The starting design is a 115-residue nanobody set against LolA, the outer membrane lipoprotein carrier protein of Acetobacteraceae. Every structure and outcome here is a prediction, since none of these binders has been made or tested.

Target sequence: MRRGLAATGLAIALAGCAVSGTDGLTAQQKAQVKRVEVCLNDPTPVEGSFIQRGPQQNGGAGHFRYAPGSLGLDYTVPHAMTLRASGAHLVLDDSQTGAVTRLNLSRNPLGLLLHVPVRFDGKIRVTDIRTAPGASQISLAQADNPSQGLLTLRFLDQNNRLQLSSLDGVDARGNRILIQLSDISQGSNVTGQSASVGIAPKN

Starting nanobody: QVQLVESGGALVQPGGSLRLSCAASGFTLSGLIVRWYRQAPGKEREWVAGMNTGTDPISYEDSVKGRFTISRDDARNTVYLQMNSLKPEDTAVYYCNVPTFRDYWGQGTQVTVSS

Numbering is sequential along each chain and follows no antibody scheme. The nanobody meets the target with all three CDR loops and part of its framework. Binder Ile33, Arg35 and Trp47 gather around the target loop running from Pro43 to Pro45, while binder Asn52 and Ser59 hydrogen-bond to target Asn41 and Thr44, respectively. In CDR3, Pro99 rests on target Ala67, and Phe101 lies across target Arg84, Ser86 and Val91.

All mutations are in the binder. Each mutant is made from and compared with the template, meaning the best design so far.

## Mutant 1: G54M

Gly54 in CDR2 only grazes target Val116, Pro117 and Arg119. What happens when it gains methionine's long side chain?

Result: Predicted binding is sharply reduced, and the template stays. The mutant has no reliable placement on the target. Methionine may need more room than this spot offers, or the loop may miss glycine's flexibility.

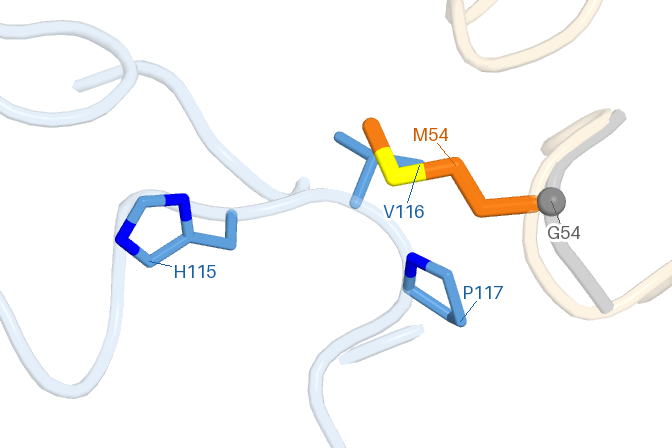
G54M overlaid on the template's pose near target His115, Val116 and Pro117, with the old residue gray, the new one orange and target residues blue. Here and below, any dashes link polar atoms that lie close in one sampled model; the text counts only contacts that most of the models share.

## Mutant 2: F101K+D103H

In CDR3, Phe101 lies against target Arg84, Ser86 and Val91, while Asp103 brushes target Arg65, Gln193 and Ser196. How do lysine and histidine fare in their places?

Result: The pair is strongly disfavored by the calculation and is dropped. No dependable complex emerges. Lysine gives up a broad nonpolar ring and brings positive charge toward target Arg84, a plausible cause, although D103H may contribute.

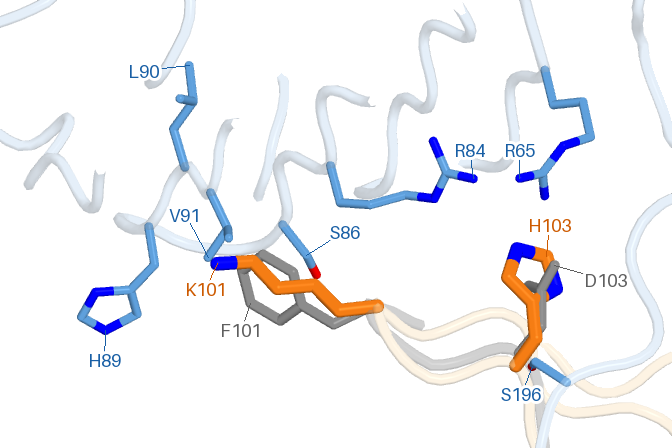
F101K+D103H overlaid on the template's pose, with target Arg65, Arg84, Ser86 and Val91.

## Mutant 3: P99N

Pro99 in CDR3 rests on target Ala67. What does a polar, more flexible asparagine do here?

Result: Predicted binding is greatly reduced, so Pro99 stays. The model cannot settle on a bound arrangement. Proline probably both shapes CDR3 and offers a compact nonpolar surface to the target's alanine, and asparagine supplies neither feature.

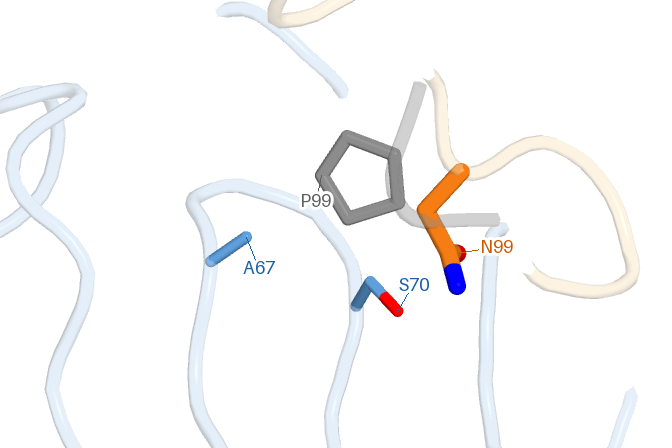
P99N overlaid on the template's pose beside target Ala67 and Ser70.

## Mutant 4: I33L+N52Y

Ile33 in CDR1 contacts target Pro43 and Pro68. Asn52 in CDR2 hydrogen-bonds to both the backbone and side chain of target Asn41. What follows from reshaping the first and making the second aromatic?

Result: The calculation heavily disfavors this mutant, which is set aside. Its position on the target is uncertain. Bulky tyrosine is unlikely to reproduce asparagine's short-range hydrogen bonds, but its effect cannot be separated from leucine's.

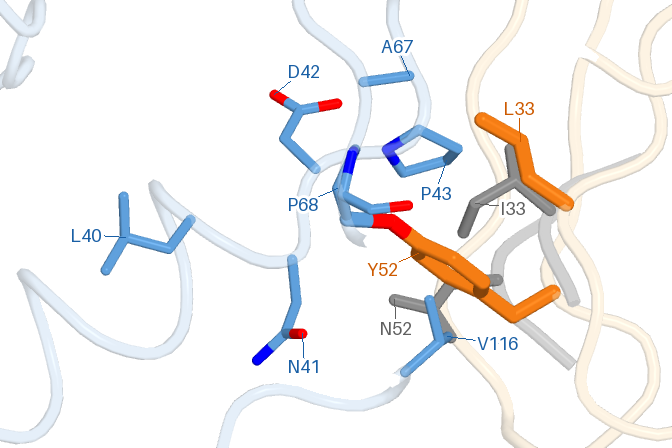
I33L+N52Y near target Asn41, Pro43 and Pro68.

## Mutant 5: I33V+I58L

Ile33 sits against target Pro43 and Pro68, and Ile58 in CDR2 just reaches Pro43. How does the design respond to trimming one and moving the branch of the other?

Result: Predicted binding is improved, and both mutations enter the template. Val33 keeps its contacts with the prolines, and Leu58 still only skims target Pro43. These contacts do not explain the gain or show which mutation is responsible.

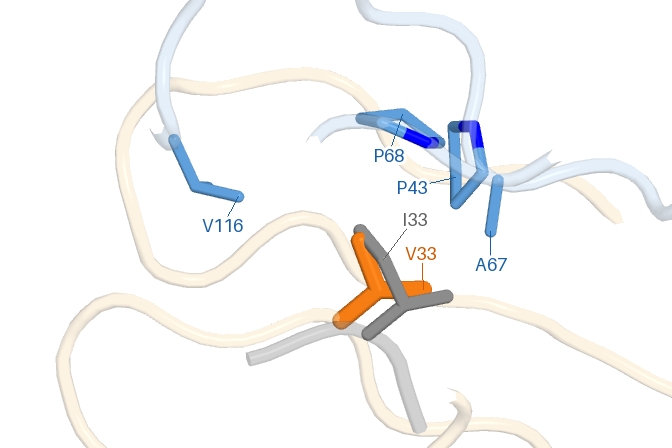
The I33V mutation with target Pro43, Ala67, Pro68 and Val116.

## Mutant 6: G54V+S59G

Gly54 lightly touches target Val116, Pro117 and Arg119, while Ser59 hydrogen-bonds to the backbone and side chain of target Thr44. What comes of adding a branched side chain at one site and removing a side chain at the other?

Result: Predicted binding is severely reduced, and neither mutation is kept. No trustworthy binding mode is found. Valine may crowd position 54, as methionine seemed to, while glycine lacks serine's hydroxyl and may loosen the strand. Either could be responsible.

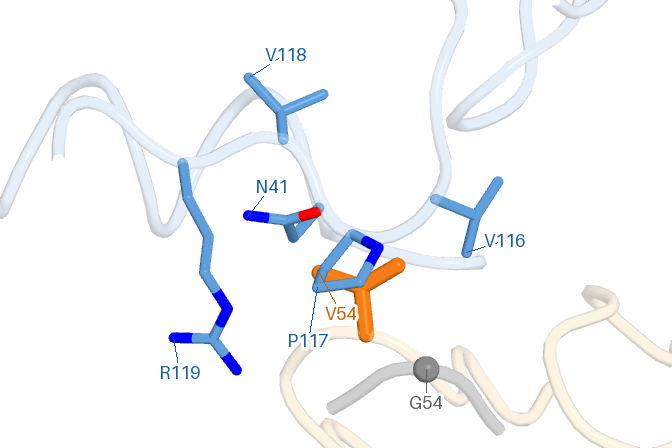
G54V overlaid on the template's pose near target Val116, Pro117 and Arg119.

## Mutant 7: G31L+F101E

Gly31 in CDR1 makes glancing contact with target Val116, and Phe101 covers target Arg84, Ser86 and Val91. How do leucine and a negatively charged glutamate compare?

Result: This combination is strongly disfavored by the calculation, leaving the template as it is. The mutant cannot be placed with confidence. Glutamate could in principle pair with target Arg84, yet both mutants with a charge at 101 fare badly. The patch may prefer a nonpolar ring, though each carries a second mutation.

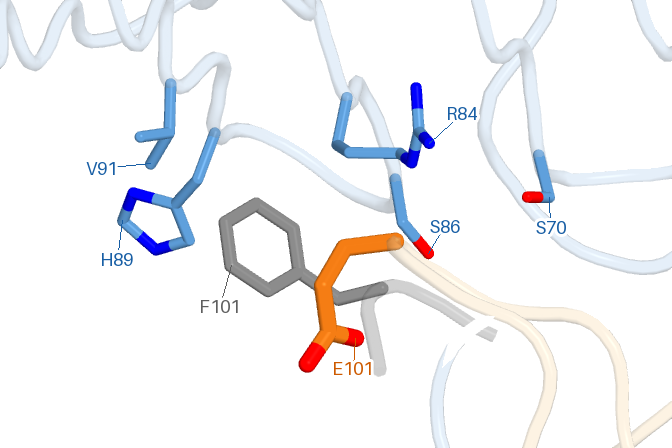
F101E overlaid on the template's pose among target Arg84, Ser86, His89 and Val91.

## Mutant 8: P57I

Pro57 in CDR2 lies against target Asn41. What is the effect of exchanging its rigid ring for isoleucine?

Result: The mutation is favored by the calculation and joins the template. The nanobody shifts, and Ile57 reaches target Pro43 as well as Asn41. Binder Trp47 gains a backbone hydrogen bond to target Ser188, and binder Asn52 picks up one to Asn41. Added nonpolar contact and a less constrained backbone probably let CDR2 seat better.

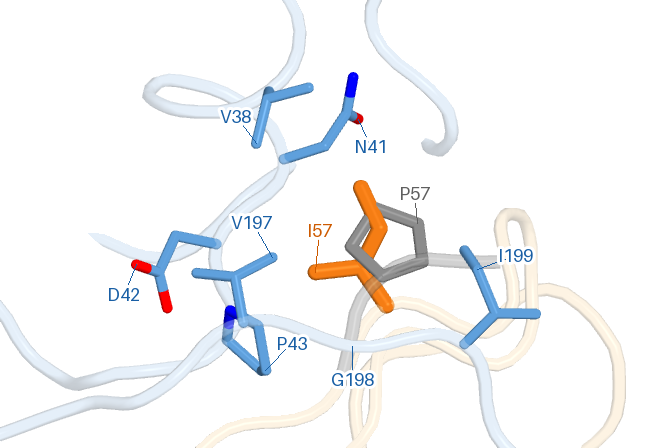
P57I beside target Val38, Asn41, Asp42 and Pro43.

## Mutant 9: T55W+S59R

Thr55 in CDR2 touches target Asn41 and Pro117. Ser59 contacts target Pro43 and hydrogen-bonds to Thr44. What do two much larger side chains bring?

Result: Predicted binding is essentially unchanged, so the template stands. Trp55 extends its reach to target Lys34, Glu37 and Arg119, while Arg59 forms a salt bridge with target Asp42. The nanobody moves and gains framework contacts, but the bonds to target Thr44 and from binder Trp47 to target Ser188 disappear. Gains and losses appear to cancel.

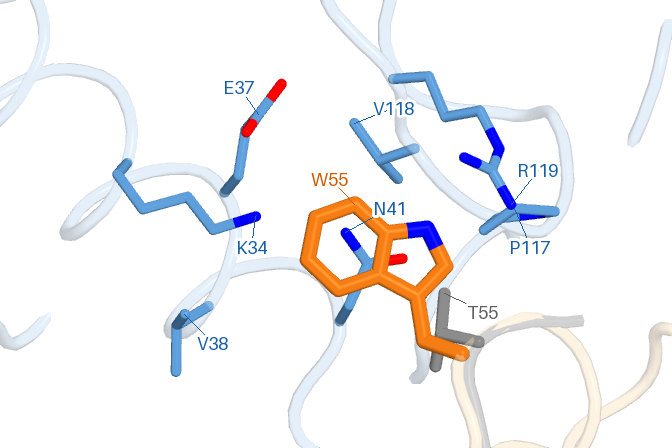
The T55W mutation with target Lys34, Glu37, Asn41, Pro117 and Arg119.

## Mutant 10: D56S+I57V

Asp56 in CDR2 shares a backbone hydrogen bond with target Ala200, and Ile57 contacts target Asn41 and Pro43. What happens when both are shortened?

Result: The calculation shows no real preference, and the pair is not adopted. Ser56 has no lasting target contact, and Val57 retains only Pro43. In a shifted pose, binder Trp47 loses its bond to target Ser188, which binder Glu61 now touches. A branched nonpolar residue against target Pro43 may be enough at 57.

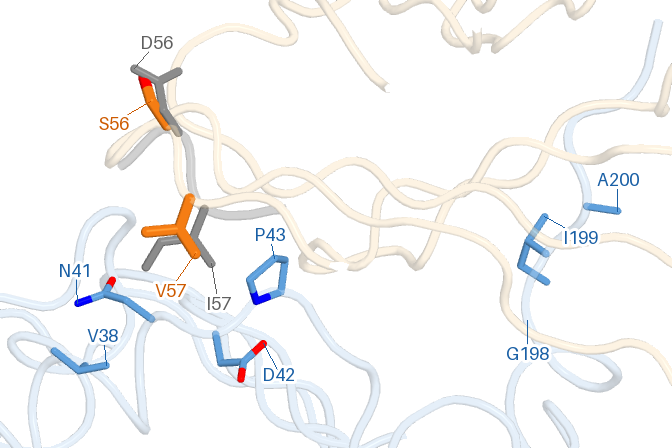
D56S+I57V near target Asn41, Pro43 and Ala200.

## Mutant 11: G31N+G50P

Gly31 skims target Val116, and Gly50 at the start of CDR2 skims target Pro43. How does the binder respond to asparagine and proline in place of these glycines?

Result: Predicted binding is drastically reduced, and both glycines remain. The model offers no convincing complex. Proline at 50 may distort the strand leading into the loop. Position 31 could also matter, since both mutants that replace it fare badly, but neither isolates it.

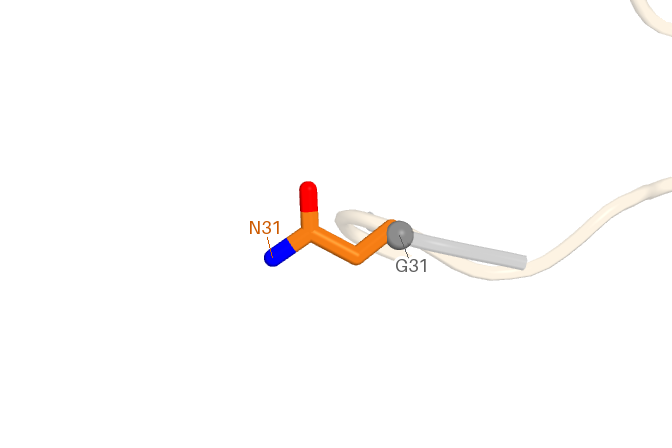
G31N overlaid on the template's pose, with no target residue close enough to be drawn.

## Mutant 12: L58I+T100Y

In the current template, Leu58 contacts target Gly198 and Ala200 and makes a backbone hydrogen bond with Gly198. Thr100 in CDR3 brushes target Ser70 and Ser86. What does restoring isoleucine while adding tyrosine do?

Result: Predicted binding stays about the same, as does the choice of template. Tyr100 leans on target Ser86 and makes a backbone hydrogen bond to Ser70. Ile58 only grazes target Pro43, and binder Trp47 loses its bond to target Ser188. The new CDR3 contacts may offset these losses.

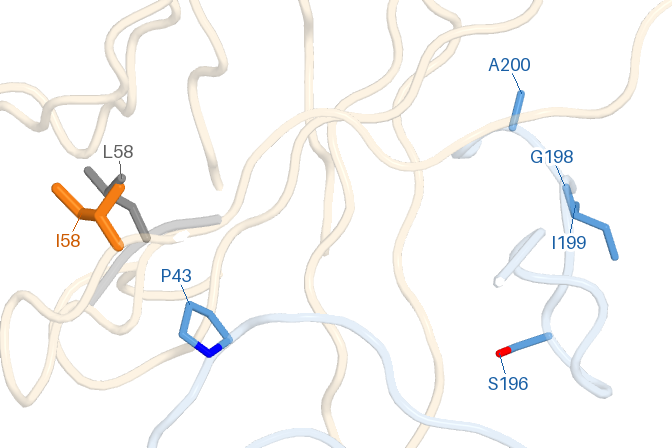
The L58I mutation with target Pro43, Gly198, Ile199 and Ala200.

## Mutant 13: L32A+G54A

Leu32 in CDR1 has no consistent target contact, and Gly54 lightly touches target Val116 and Pro117. How does alanine fare at both sites?

Result: Predicted binding is improved, making this mutant the template. Ala54 now nestles against target Val116 and Pro117, while Ala32 remains out of contact. A methyl group seems to fill a space too tight for methionine or valine, though L32A could also help by altering CDR1.

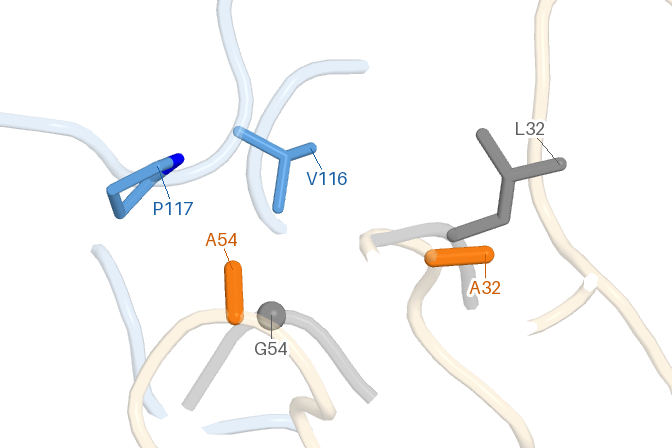
L32A+G54A with target Val116 and Pro117.

## Mutant 14: L58M+P99I

In this template, Leu58 makes only slight contact with target Pro43, and Pro99 rests on target Ala67. What follows when both are swapped for other nonpolar residues?

Result: The calculation disfavors the pair, and it is discarded. Both new residues keep the old partners, but the nanobody shifts. Binder Arg35 loses a hydrogen bond to the backbone of target Tyr66, and binder Phe101 loses contact with target Arg84. Together with P99N, this suggests that proline's shape matters, although Met58 may share the cost.

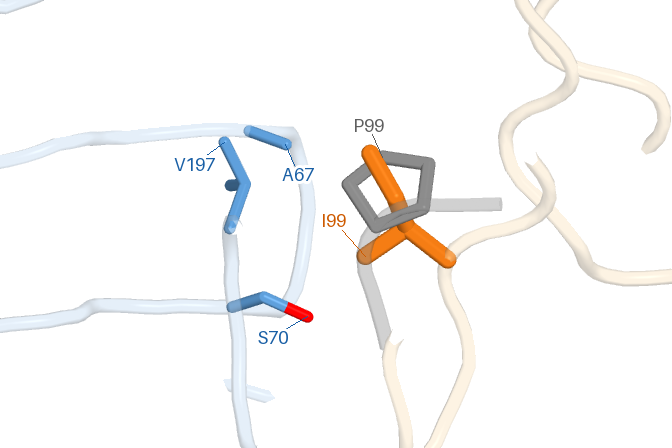
The P99I mutation near target Ala67, Ser70 and Val197.

## Mutant 15: A54Y+L58I

Ala54 sits against target Val116 and Pro117, while Leu58 grazes target Pro43. How do tyrosine at 54 and isoleucine at 58 compare?

Result: Predicted binding is markedly reduced, and the template is retained. Tyr54 keeps target Pro117 but loses Val116, and Ile58 has no stable contact. As the pose moves, binder Arg35 loses its bond to target Tyr66. Since Ile58 was tolerated in other designs, an oversized residue at 54 is the likelier cause.

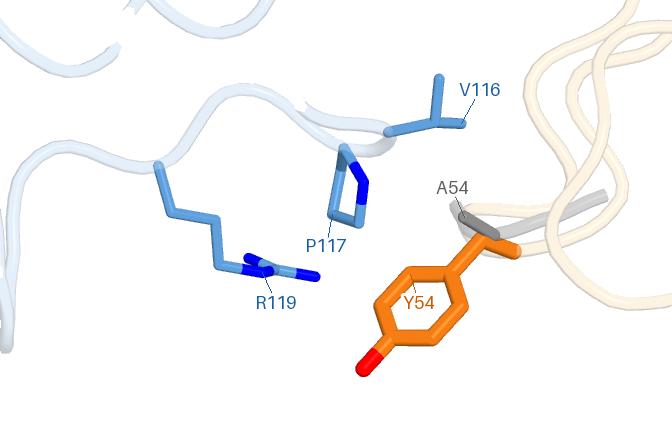
The A54Y mutation beside target Val116, Pro117 and Arg119.

## Mutant 16: R102P

Arg102 in CDR3 just reaches target Lys202. What does a rigid, uncharged proline do in its place?

Result: Predicted binding is effectively unchanged, so Arg102 is kept. Pro102 makes no persistent contact. Neighboring Phe101 trades target Ser86 and Val91 for Ser70, Leu71 and Gly72. The arginine apparently contributes little, and the ring seems to find a comparable resting place.

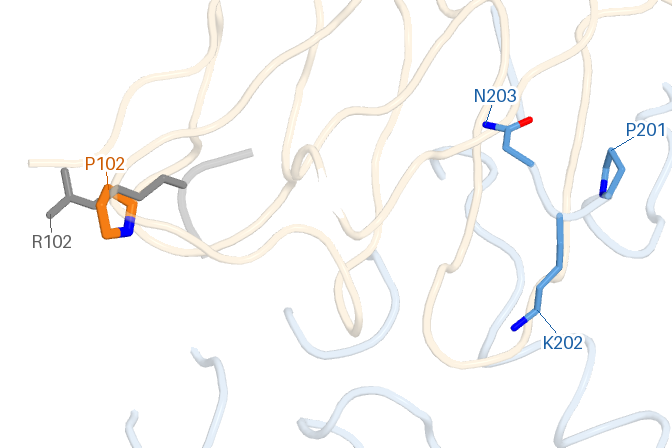
R102P near target Pro201, Lys202 and Asn203.

## Mutant 17: S59V+R102D

Ser59 hydrogen-bonds to target Thr44, and Arg102 brushes target Lys202. What comes of making the first nonpolar and reversing the charge of the second?

Result: The mutant is disfavored by the calculation and is not carried forward. Val59 contacts target Pro43, Ala195, Ser196 and Val197, and Asp102 forms a salt bridge with target Arg84. Binder Asp62 and Phe101 also gain contacts. Losing the Thr44 bond without a polar replacement, such as Arg59 offered, may outweigh these additions, but Asp102 could also be costly.

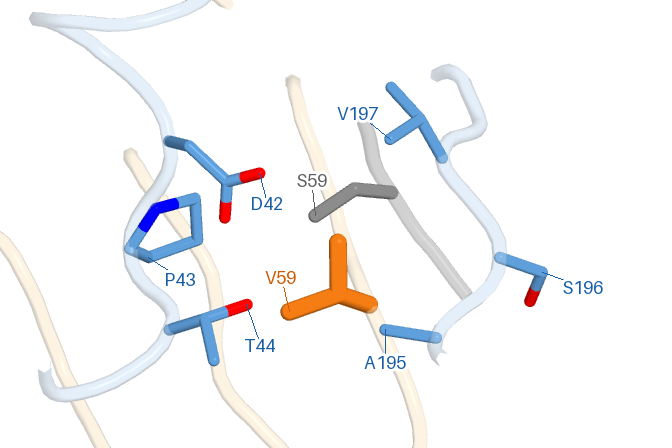
The S59V mutation with target Pro43, Thr44, Ala195, Ser196 and Val197.

## Mutant 18: R102A+Y104L

Arg102 lies at the edge of target Lys202, and Tyr104 in CDR3 has no regular target contact. What is the effect of making both smaller and nonpolar?

Result: The calculation rates this mutant about level with the template, which stays. Neither new residue holds a target contact, and a shift in pose takes binder Phe101 off target Arg84. Both mutated side chains appear peripheral to the interface.

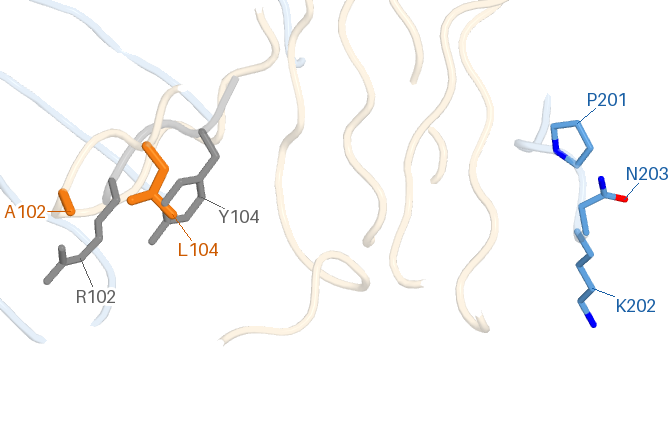
R102A+Y104L near target Pro201, Lys202 and Asn203.

## The final design and what the target wants

The best design is mutant 13, carrying L32A+I33V+G54A+P57I+I58L. Its predicted binding is greatly improved over the start, and its interface is modelled with confidence.

Final nanobody: QVQLVESGGALVQPGGSLRLSCAASGFTLSGAVVRWYRQAPGKEREWVAGMNTATDILSYEDSVKGRFTISRDDARNTVYLQMNSLKPEDTAVYYCNVPTFRDYWGQGTQVTVSS

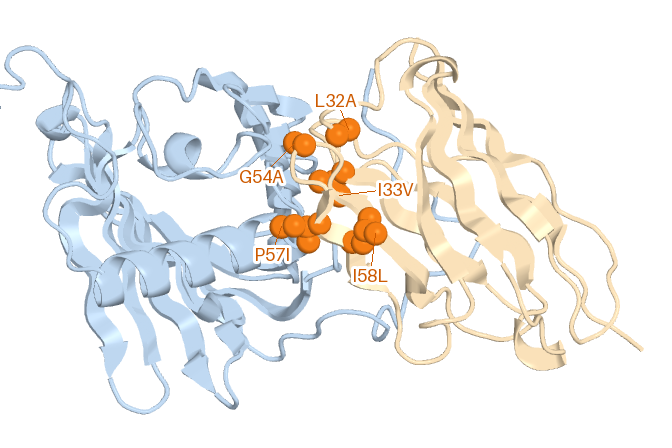
The whole final complex, with the target pale blue, the binder pale orange and side chains that differ from the start shown as orange spheres.

The predictions favor compact nonpolar residues around the target's prolines. Binder Val33 meets target Pro43 and Pro68, binder Ile57 meets target Asn41 and Pro43, and binder Ala54 fits against target Val116 and Pro117. Of the mutations kept, only P57I shows its benefit in isolation.

Polar anchors accompany this packing: binder Arg35 bonds to the backbones of target Pro43 and Tyr66, binder Asn52 to the backbone of target Asn41, and binder Ser59 to target Thr44. Binder Trp47 covers target Thr44, Pro45 and Gly187. In CDR3, the predictions favor proline at 99 against target Ala67 and an aromatic ring at 101 over target Arg84, Ser86 and Val91. Binder Asp103 and Trp105 add contact with target Ile199.

The calculations argue against anything larger than alanine at binder position 54 and against replacing Pro99. More tentatively, because these mutations come in pairs, they discourage charge at 101, tyrosine at 52, glycine or valine at 59, and replacing Gly31 or Gly50. Positions 55, 56, 100, 102 and 104 appear more tolerant, but extra contacts or a new salt bridge do not by themselves ensure better predicted binding.